User: The target is an RNA-binding protein from Bacteroidota, possibly just one domain of it: MKNTNRSFDAKSLKNILKSFVSQRSLQKGMTNVRVCNAWKDVMGENVFKYTTQIRFSRKTLFIGIKSAALGMELSYKTDIIIKKMNTHLNGDYVNKIIIR

The starting antibody Fv, numbered sequentially along each chain: VH: DVQLQESGPSLVKPSQTLSLTCSVTGDSITSRAWSWIRKFPGNRLEYMGFVSQKGTAYYNPSLKSRISITRDTSKNQYYLDLNSVTTEDTATYYCANMLLDYWGQGTLVTVSA VL: DIVLTQSPATLSVTPGNSVSLSCRASQSISDVLHWYQQKSHESPRLLIKYASDRMSGIPSRFSGSGSGTDFTLSINSVETEDFGMYFCQQSRTLPLTFGGGTKLEIK

A model of the two together, with the target as the first chain:
């Protein structure tokens, strides 16, 4: 922060608050991108090719799979997939995977 | 490298239970879901159901009260039991994985008095 | 249940000629349709997955196309080892279902 000897007014405070909200939104967006990319990296191109939706919210990863056979097989493996994803992400990011 | 082989009787009498075994080699049966499929005379194929990696089963609704699919992880085998058979259950029975890219060679089971 | 209707039931062809086999679904299954070959006394062999993705080791003369309800398996320059039964199979919804088959035979 430059010391510009500027007085705080309503416009300056509004800009500081806007910047803070934007920074938090960017960090949240970057986390979502990392989690969605981890699905591709962990599951591989063959599973990713048949993934119709990847959505991450509040530590829950929502996955759409266009094949019922593949979706059912993956749904019985979610605990293993969670472990692989969190290892890939170097943190406890994903608590639950829902496949539909 | 994954191989499946069906075994069991080739002749079953009406009203009895048809019981088949699938022996799996080259993979653990706990690593995938495993299916049963049958082919009737006239080349009509029917998906019967599967047993999951956790040992739970799905059954085709057309068979739901008559079918049981189970497994024995120590033998690396899974099983089909079809109760109260009729001549209409005469078919070649196949085991396969859930994605249906590995199949056994099939075994013909005839239901006849 | 999703019904898959294959046509023709029998297709007679001279080796070297090209053929197309049809599979029609009773409702849209996106591209979640697979093609199998079954020769006499053999197990089914997966040729094409997801309408157009040829399996490793399947000759390039086999190709698949389609989406929604209408699907085609094409065999360019049929060889003698290609004769047998061909089945389509959908895995969009459970229960998984198969078409009635097309017999490819020598003319």
């Amino acid at each position: 922060m430059k010391n510009t000897n500027r007085s705080f007014d309503a416009k300056s405070l509004k800009n500081i608050l806007k910047s803070f909200v934007s920074q938090r939104s960017l960090q949240k967006g970057m986390t979502n991108v990392r989690v969605c990319n981890a699905w591709k990296d962990v599951m591989g191109e063959n599973v990713f090719k048949y993934t119709t939706q990847i959505r991450f919210s509040r530590k829950t990863l929502f996955i759409g799979i266009k094949s019922a056979a593949l979706g059912m097989e993956l749904s019985y493996k979610t605990d293993i997939i969670i472990k692989k994803m969190n290892t890939h992400l170097n943190g406890d990011y994903v608590n639950k995977i829902i496949i539909r | 490298d994954v191989q499946l082989q069906e075994s069991g009787p080739s002749l079953v009498k009406p009203s009895q239970t048809l019981s088949l075994t699938c022996s799996v080699t080259g993979d653990s049966i706990t690593s995938r879901a495993w299916s049963w499929i049958r082919k009737f005379p006239g080349n009509r194929l029917e998906y019967m159901g599967f047993v999951s990696q956790k040992g739970t089963a799905y059954y085709n609704p057309s068979l739901k009260s008559r079918i049981s699919i189970t497994r024995d992880t120590s033998k690396n085998q899974y099983y089909l039991d079809l109760n109260s058979v009729t001549t209409e259950d005469t078919a070649t029975y196949y085991c396969a994985n859930m994605l249906l890219d590995y199949w056994g060679q099939g075994t013909l089971v005839t239901v006849s008095a | 249940d999703i019904v898959l209707t294959q046509s023709p039931a029998t297709l007679s062809v001279t080796p070297g000629n090209s053929v197309s086999l049809s599979c029609r679904a009773s409702q849209s299954i996106s591209d979640v349709l697979h093609w199998y070959q079954q020769k006499s006394h053999e197990s089914p062999r997966l040729l094409i997955k997801y309408a157009s993705d040829r399996m490793s080791g399947i000759p390039s003369r086999f190709s698949g196309s389609g989406s929604g309800t209408d699907f085609t398996l094409s065999i360019n320059s049929v060889e003698t080892e290609d004769f047998g039964m061909y089945f389509c199979q959908q895995s969009r919804t459970l229960p998984l279902t198969f078409g009635g088959g097309t017999k490819l035979e020598i003319k």

Advisor: The structures and binding effects that follow, however plausible, are computed predictions and not measurements.

User: Take H: and L: as the antibody's heavy and light chains, and unprefixed residues as the target's. What does H:Ala33 to Ser, in CDR-H1, do to the interaction?

Advisor: Nothing notable; the predicted interaction holds. H:Ala33 hydrogen-bonds to Glu73 through its backbone. Serine keeps that bond and adds another through its hydroxyl, but the addition may only replace bonds to water. The template, meaning the best design so far, remains the starting Fv.

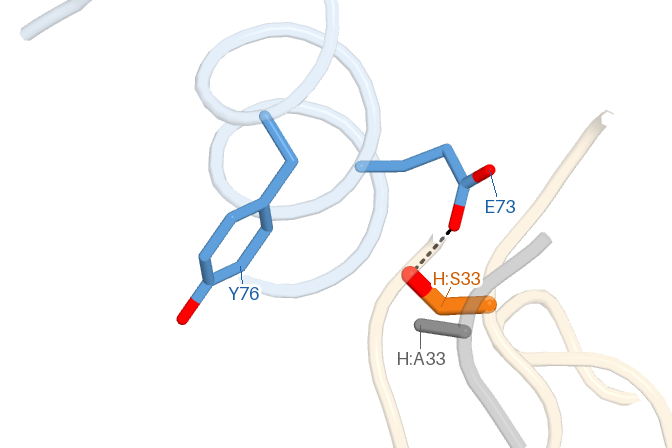
H:Ala33 to Ser near Glu73 and Tyr76, with the old side chain gray, the new one orange and target residues blue. Here and below, any dashes link polar atoms that lie close in one sampled model; only those that persist from model to model count as bonds in the text.

User: Is the pair L:Lys49 to Arg, in the framework, and L:Ser91 to Gly, in CDR-L3, harmful or helpful to the complex?

Advisor: Harmful, by prediction. L:Lys49 grazes the target's Tyr50, and arginine merely brushes Asn46 as well. Glycine preserves the backbone-to-backbone hydrogen bond with Ala68. Nearby, though, L:Tyr50 loses its packing against Lys66, and L:Leu96 its packing against Ala69. A more flexible loop might explain this, but neither mutation can be blamed separately. Both are dropped.

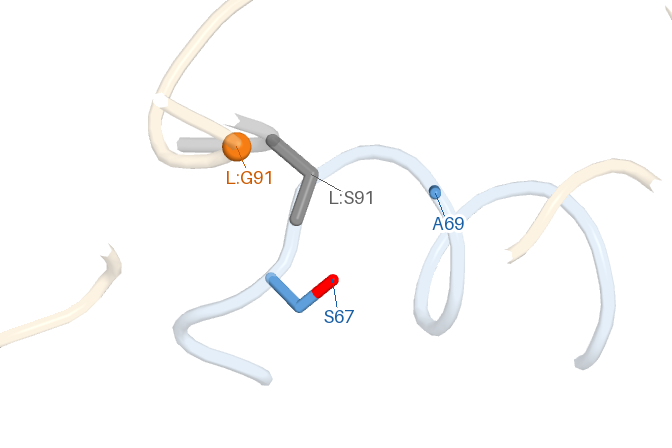
L:Ser91 to Gly, shown with Ser67 and Ala69.

User: Would a variant with H:Arg32 to Thr, in CDR-H1, and H:Leu99 to Ser, in CDR-H3, bind weaker than the template, or stronger?

Advisor: Weaker, the prediction says. H:Arg32 has only a glancing contact with Glu73, whereas H:Leu99 rests against Ala69 and Leu70. The variant cannot be placed reliably on the target, so its contacts are unknown. Losing leucine's hydrophobic cover is a plausible cause, though removing a positive charge near Glu73 could also matter. The template stays.

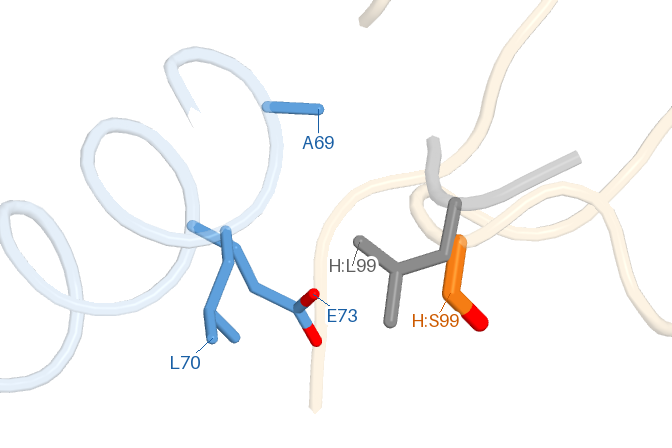
H:Leu99 to Ser, shown with Ala69, Leu70 and Glu73.

User: If L:Leu96 to Asn, in CDR-L3, were adopted, would it be worth keeping?

Advisor: No, predicted binding declines with it. The leucine lies against Ala69, and with asparagine no dependable complex emerges. The two side chains are similar in size, but an amide needs hydrogen-bond partners, which an alanine's methyl group cannot supply.

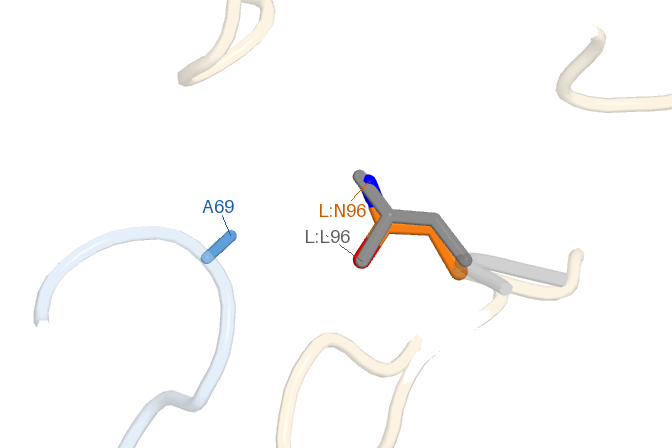
L:Leu96 to Asn beside Ala69.

User: Say whether L:Thr93 to Ser, also in CDR-L3, raises binding.

Advisor: It doesn't; computed binding is flat. Both residues only skim Ala68, so threonine's extra methyl group seems to contribute little. The template keeps threonine.

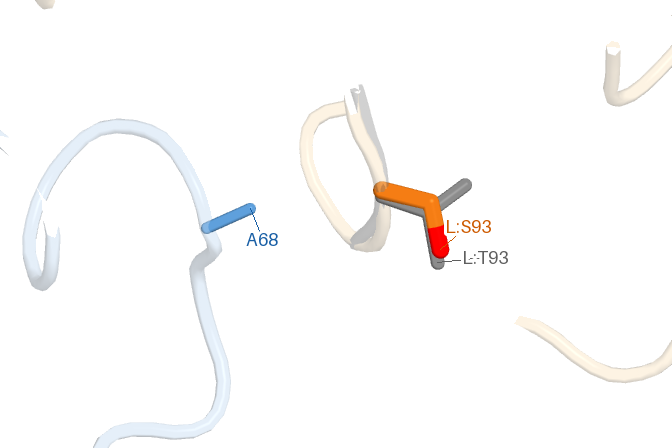
L:Thr93 to Ser beside Ala68.

User: What does L:Ser91 to Leu do to the interaction?

Advisor: It loosens the predicted interaction sharply and is discarded. Serine's backbone bonds to that of Ala68, while the leucine variant has no trustworthy bound structure. A bond between backbones requires a close approach, and a bulky, branched side chain probably prevents it.

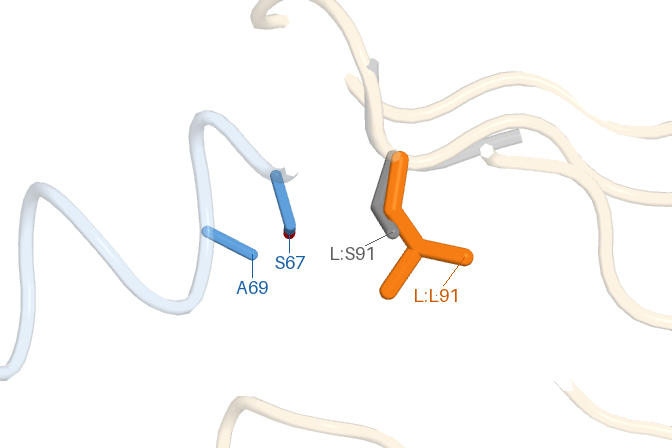
L:Ser91 to Leu, shown with Ser67 and Ala69.

User: Is L:Leu96 to Met harmful or helpful?

Advisor: Neither; it is modelled as roughly neutral. Methionine covers Ala69 as leucine does, consistent with a need for a sizeable nonpolar group. Elsewhere, H:Ala33 gains packing against Glu73, and L:Ser91 bonds to Ser67 through both backbone and side chain. These additions bring no clear advantage, so leucine stays.

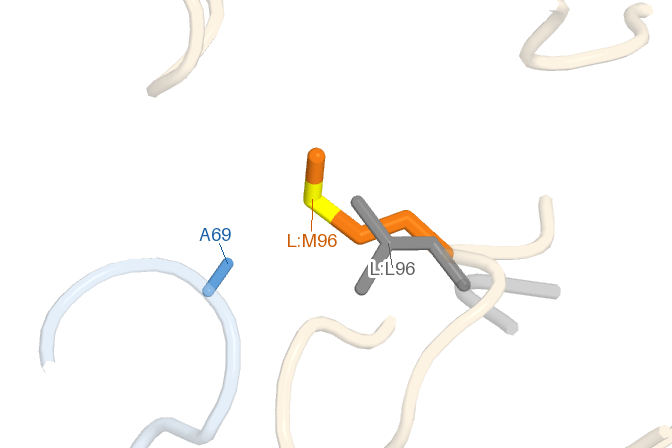
L:Leu96 to Met beside Ala69.

User: Would H:Gln53 to Ser, in CDR-H2, bind weaker than the template, or stronger?

Advisor: Stronger, according to the prediction. Glutamine hydrogen-bonds to the backbone of Glu73. Serine gives up that bond and only lightly touches Tyr76 and Lys77, but the backbone of H:Ser31 now bonds to Lys77. The shorter side chain may let the neighboring CDR-H1 settle better against the target's helix. This variant becomes the template.

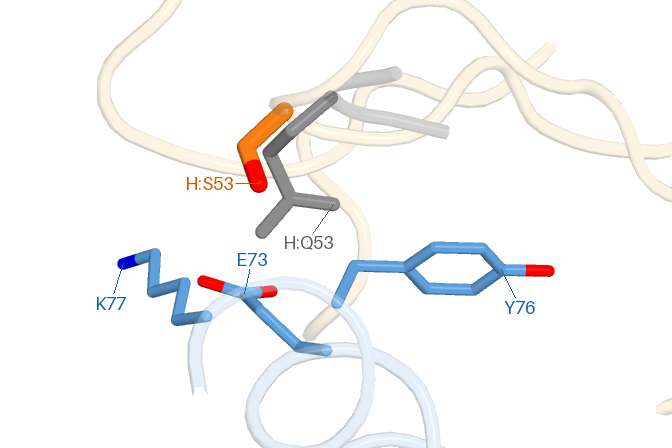
H:Gln53 to Ser, shown with Glu73, Tyr76 and Lys77.

User: Would L:Leu96 to Lys be worth keeping?

Advisor: No, expected binding falls steeply. Leucine's contact with Ala69 gives way to a complex too uncertain to describe. Lysine is long and flexible like the tolerated methionine, so the likely problem is its charge, which is costly to bury against a nonpolar surface.

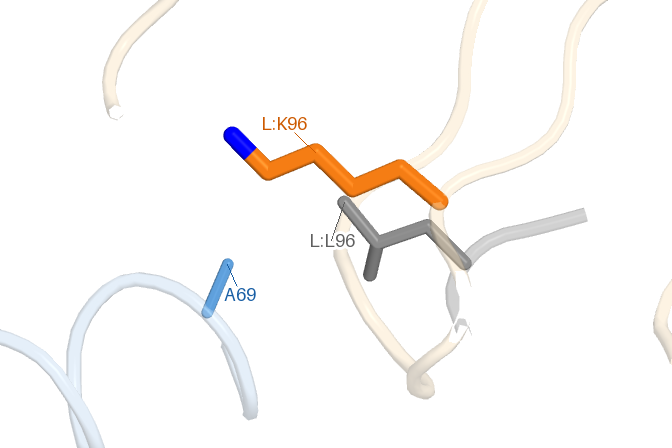
L:Leu96 to Lys beside Ala69.

User: Does H:Ser31 to Gly, in CDR-H1, raise binding?

Advisor: It doesn't; predicted binding is level. The hydrogen bond to Lys77 comes from the backbone, so glycine makes it too. The serine side chain appears dispensable, but with nothing gained the template retains it.

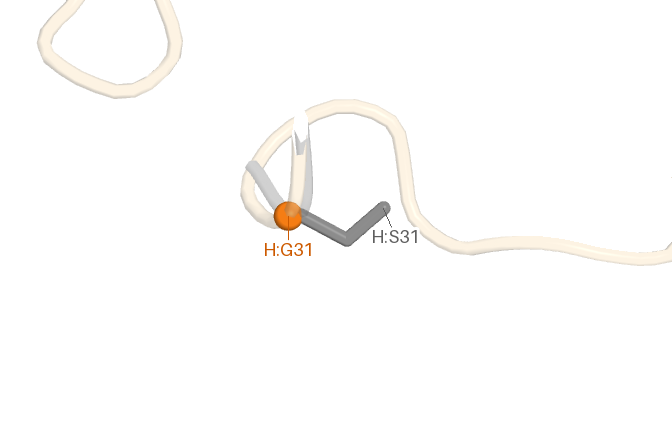
H:Ser31 to Gly, with no target residue close enough to be drawn.

User: Say what H:Met98 to Leu, in CDR-H3, does to the interaction.

Advisor: It tightens the modelled interaction. Both side chains sit against Ala69 and Glu73, so the contacts alone don't explain the gain. Leucine has fewer rotatable bonds and may fill the space while giving up less freedom on binding. It joins H:Ser53 in the template.

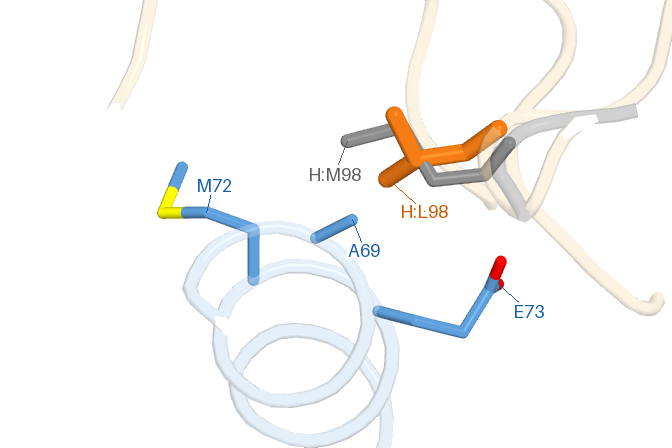
H:Met98 to Leu, shown with Ala69, Met72 and Glu73.

User: Is L:Leu96 to Ala harmful or helpful?

Advisor: Very harmful in the prediction, so it is not adopted. Leucine reaches Ala69, whereas the alanine variant finds no convincing placement. Being nonpolar is apparently not enough. A lone methyl group probably leaves a gap that leucine or methionine would fill.

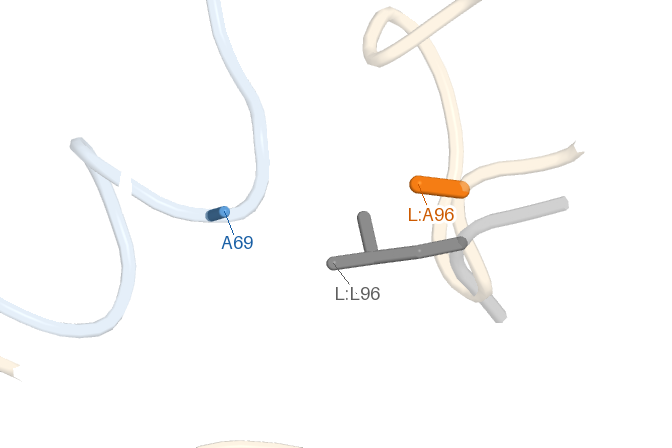
L:Leu96 to Ala beside Ala69.

User: Would L:Asp53 to Glu, in CDR-L2, together with L:Leu94 to Met, in CDR-L3, bind weaker or stronger?

Advisor: Stronger, as computed. Glutamate keeps aspartate's salt bridge with the target's Lys49 and its hydrogen bond to Tyr50, and also packs against that tyrosine, plausibly thanks to its extra methylene. Methionine lies against Met72, as leucine does. The new contact is suggestive, but the gain belongs to the pair, and both mutations enter the template.

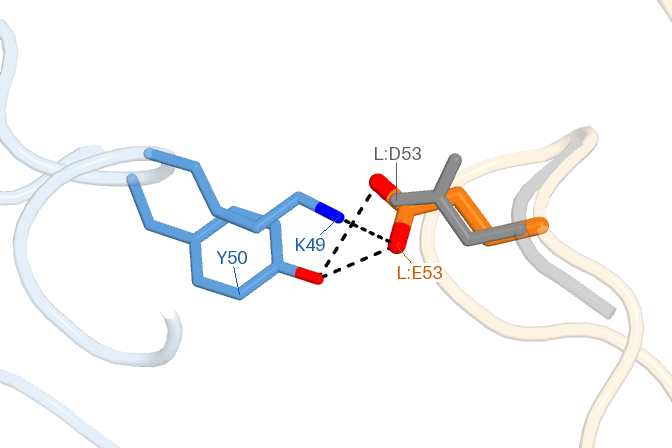
L:Asp53 to Glu, shown with the target's Lys49 and Tyr50.

User: If L:Ser91 to Trp and L:Arg92 to Met, both in CDR-L3, were adopted, would they be worth keeping?

Advisor: No, predicted binding drops heavily. In the template these residues hydrogen-bond to the target's backbone, L:Ser91 at Ala68 and L:Arg92 at Lys66. The variant yields no credible arrangement. Crowding by tryptophan would fit the earlier result with leucine at L:91, although the loss of arginine may contribute.

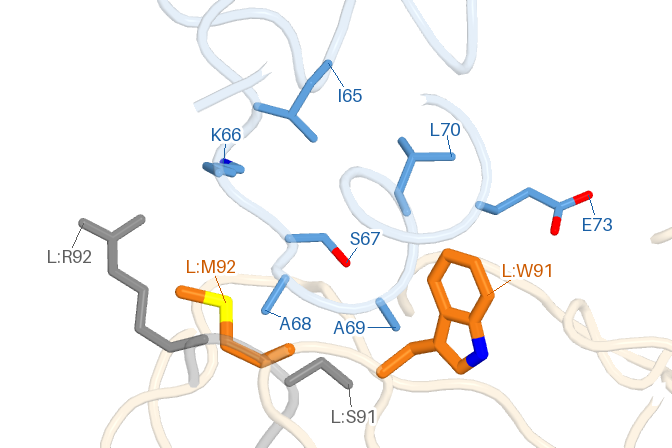
L:Ser91 to Trp and L:Arg92 to Met, shown with target residues including Lys66, Ser67, Ala68 and Ala69.

User: Say whether H:Leu98 to Arg raises binding.

Advisor: It doesn't; it greatly lowers predicted binding. Leucine fits against Ala69 and Glu73, and with arginine the bound position becomes uncertain. The nearby glutamate might look like a salt-bridge partner, but this space seems to suit nonpolar residues such as leucine and methionine, with little room for a large charged group. Leucine stays.

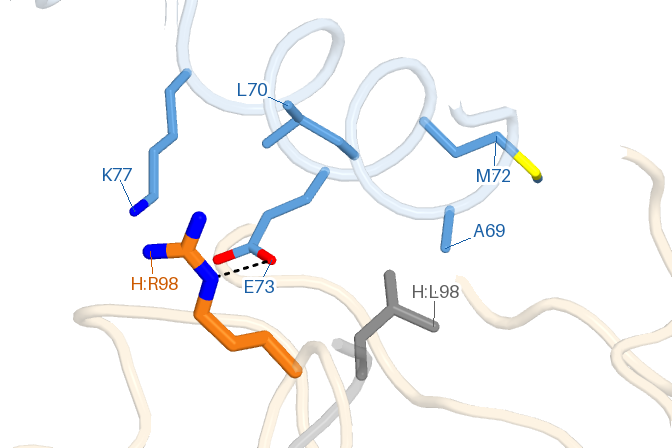
H:Leu98 to Arg, shown with target residues including Ala69, Met72 and Glu73.

User: What does H:Ala33 to Ser do to the interaction in the current template?

Advisor: Again nothing notable is predicted. Serine keeps the backbone bond to Glu73 and adds a side-chain bond, just as in the first step. Even with the surroundings changed, the extra bond brings no clear benefit, and alanine remains.

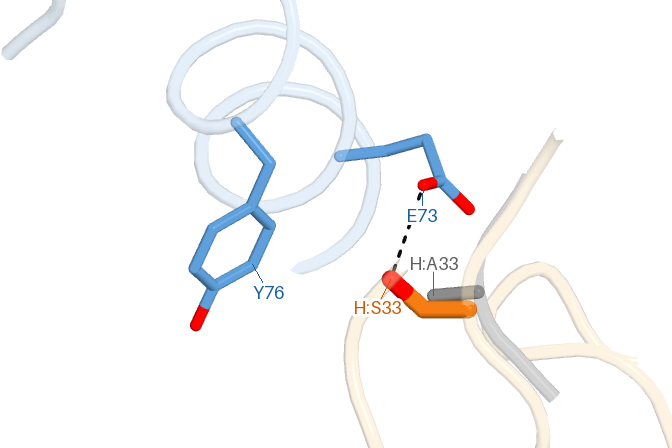
H:Ala33 to Ser, shown with Glu73 and Tyr76.

User: Which design is best overall?

Advisor: The template carrying H:Gln53 to Ser, H:Met98 to Leu, L:Asp53 to Glu and L:Leu94 to Met. It is predicted to bind far better than the starting Fv, with a confidently modelled interface.

Its sequence is: VH: DVQLQESGPSLVKPSQTLSLTCSVTGDSITSRAWSWIRKFPGNRLEYMGFVSSKGTAYYNPSLKSRISITRDTSKNQYYLDLNSVTTEDTATYYCANLLLDYWGQGTLVTVSA VL: DIVLTQSPATLSVTPGNSVSLSCRASQSISDVLHWYQQKSHESPRLLIKYASERMSGIPSRFSGSGSGTDFTLSINSVETEDFGMYFCQQSRTMPLTFGGGTKLEIK

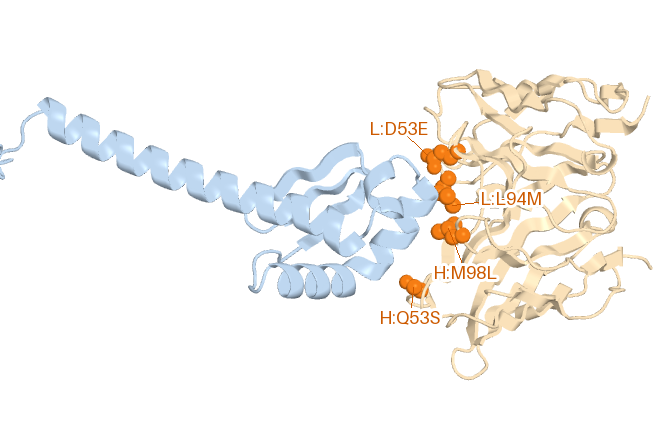
The whole final complex, with the target pale blue, the binder pale orange and the side chains that differ from the start as orange spheres.

User: What does this target want from a binder?

Advisor: The predictions favor nonpolar cover along the helix that begins at Ala68. H:Leu98 lies against Ala69 and Glu73, H:Leu99 against Ala69 and Leu70, L:Met94 against Met72, and H:Phe50 against Met72 and Tyr76. L:96 does best with leucine or methionine, even though its contact with Ala69 is not evident in the final model.

At the loop just before that helix, they favor a close fit. A small L:Ser91 bonds backbone to backbone with Ala68, L:Arg92 bonds to the backbone of Lys66, and L:Val32 and L:Tyr50 rest against Lys66 and Ser67. On the heavy chain, serine is preferred to glutamine at H:53, while the backbones of H:31 and H:33 bond to Lys77 and Glu73 and tolerate small substitutions.

Complementary charges surround this core. L:Glu53 pairs with the target's Lys49 while engaging Tyr50, L:Asp31 pairs with Lys66, and H:Lys54 with Asp79. None of these charges is removed in any step, so their individual worth is unknown.

The predictions argue against bulk at L:91, a positive charge at H:98, and a polar, charged or very small side chain at L:96. Less certainly, they discourage replacing H:Leu99 with a small polar residue. An extra hydrogen bond alone is no reason to expect tighter binding.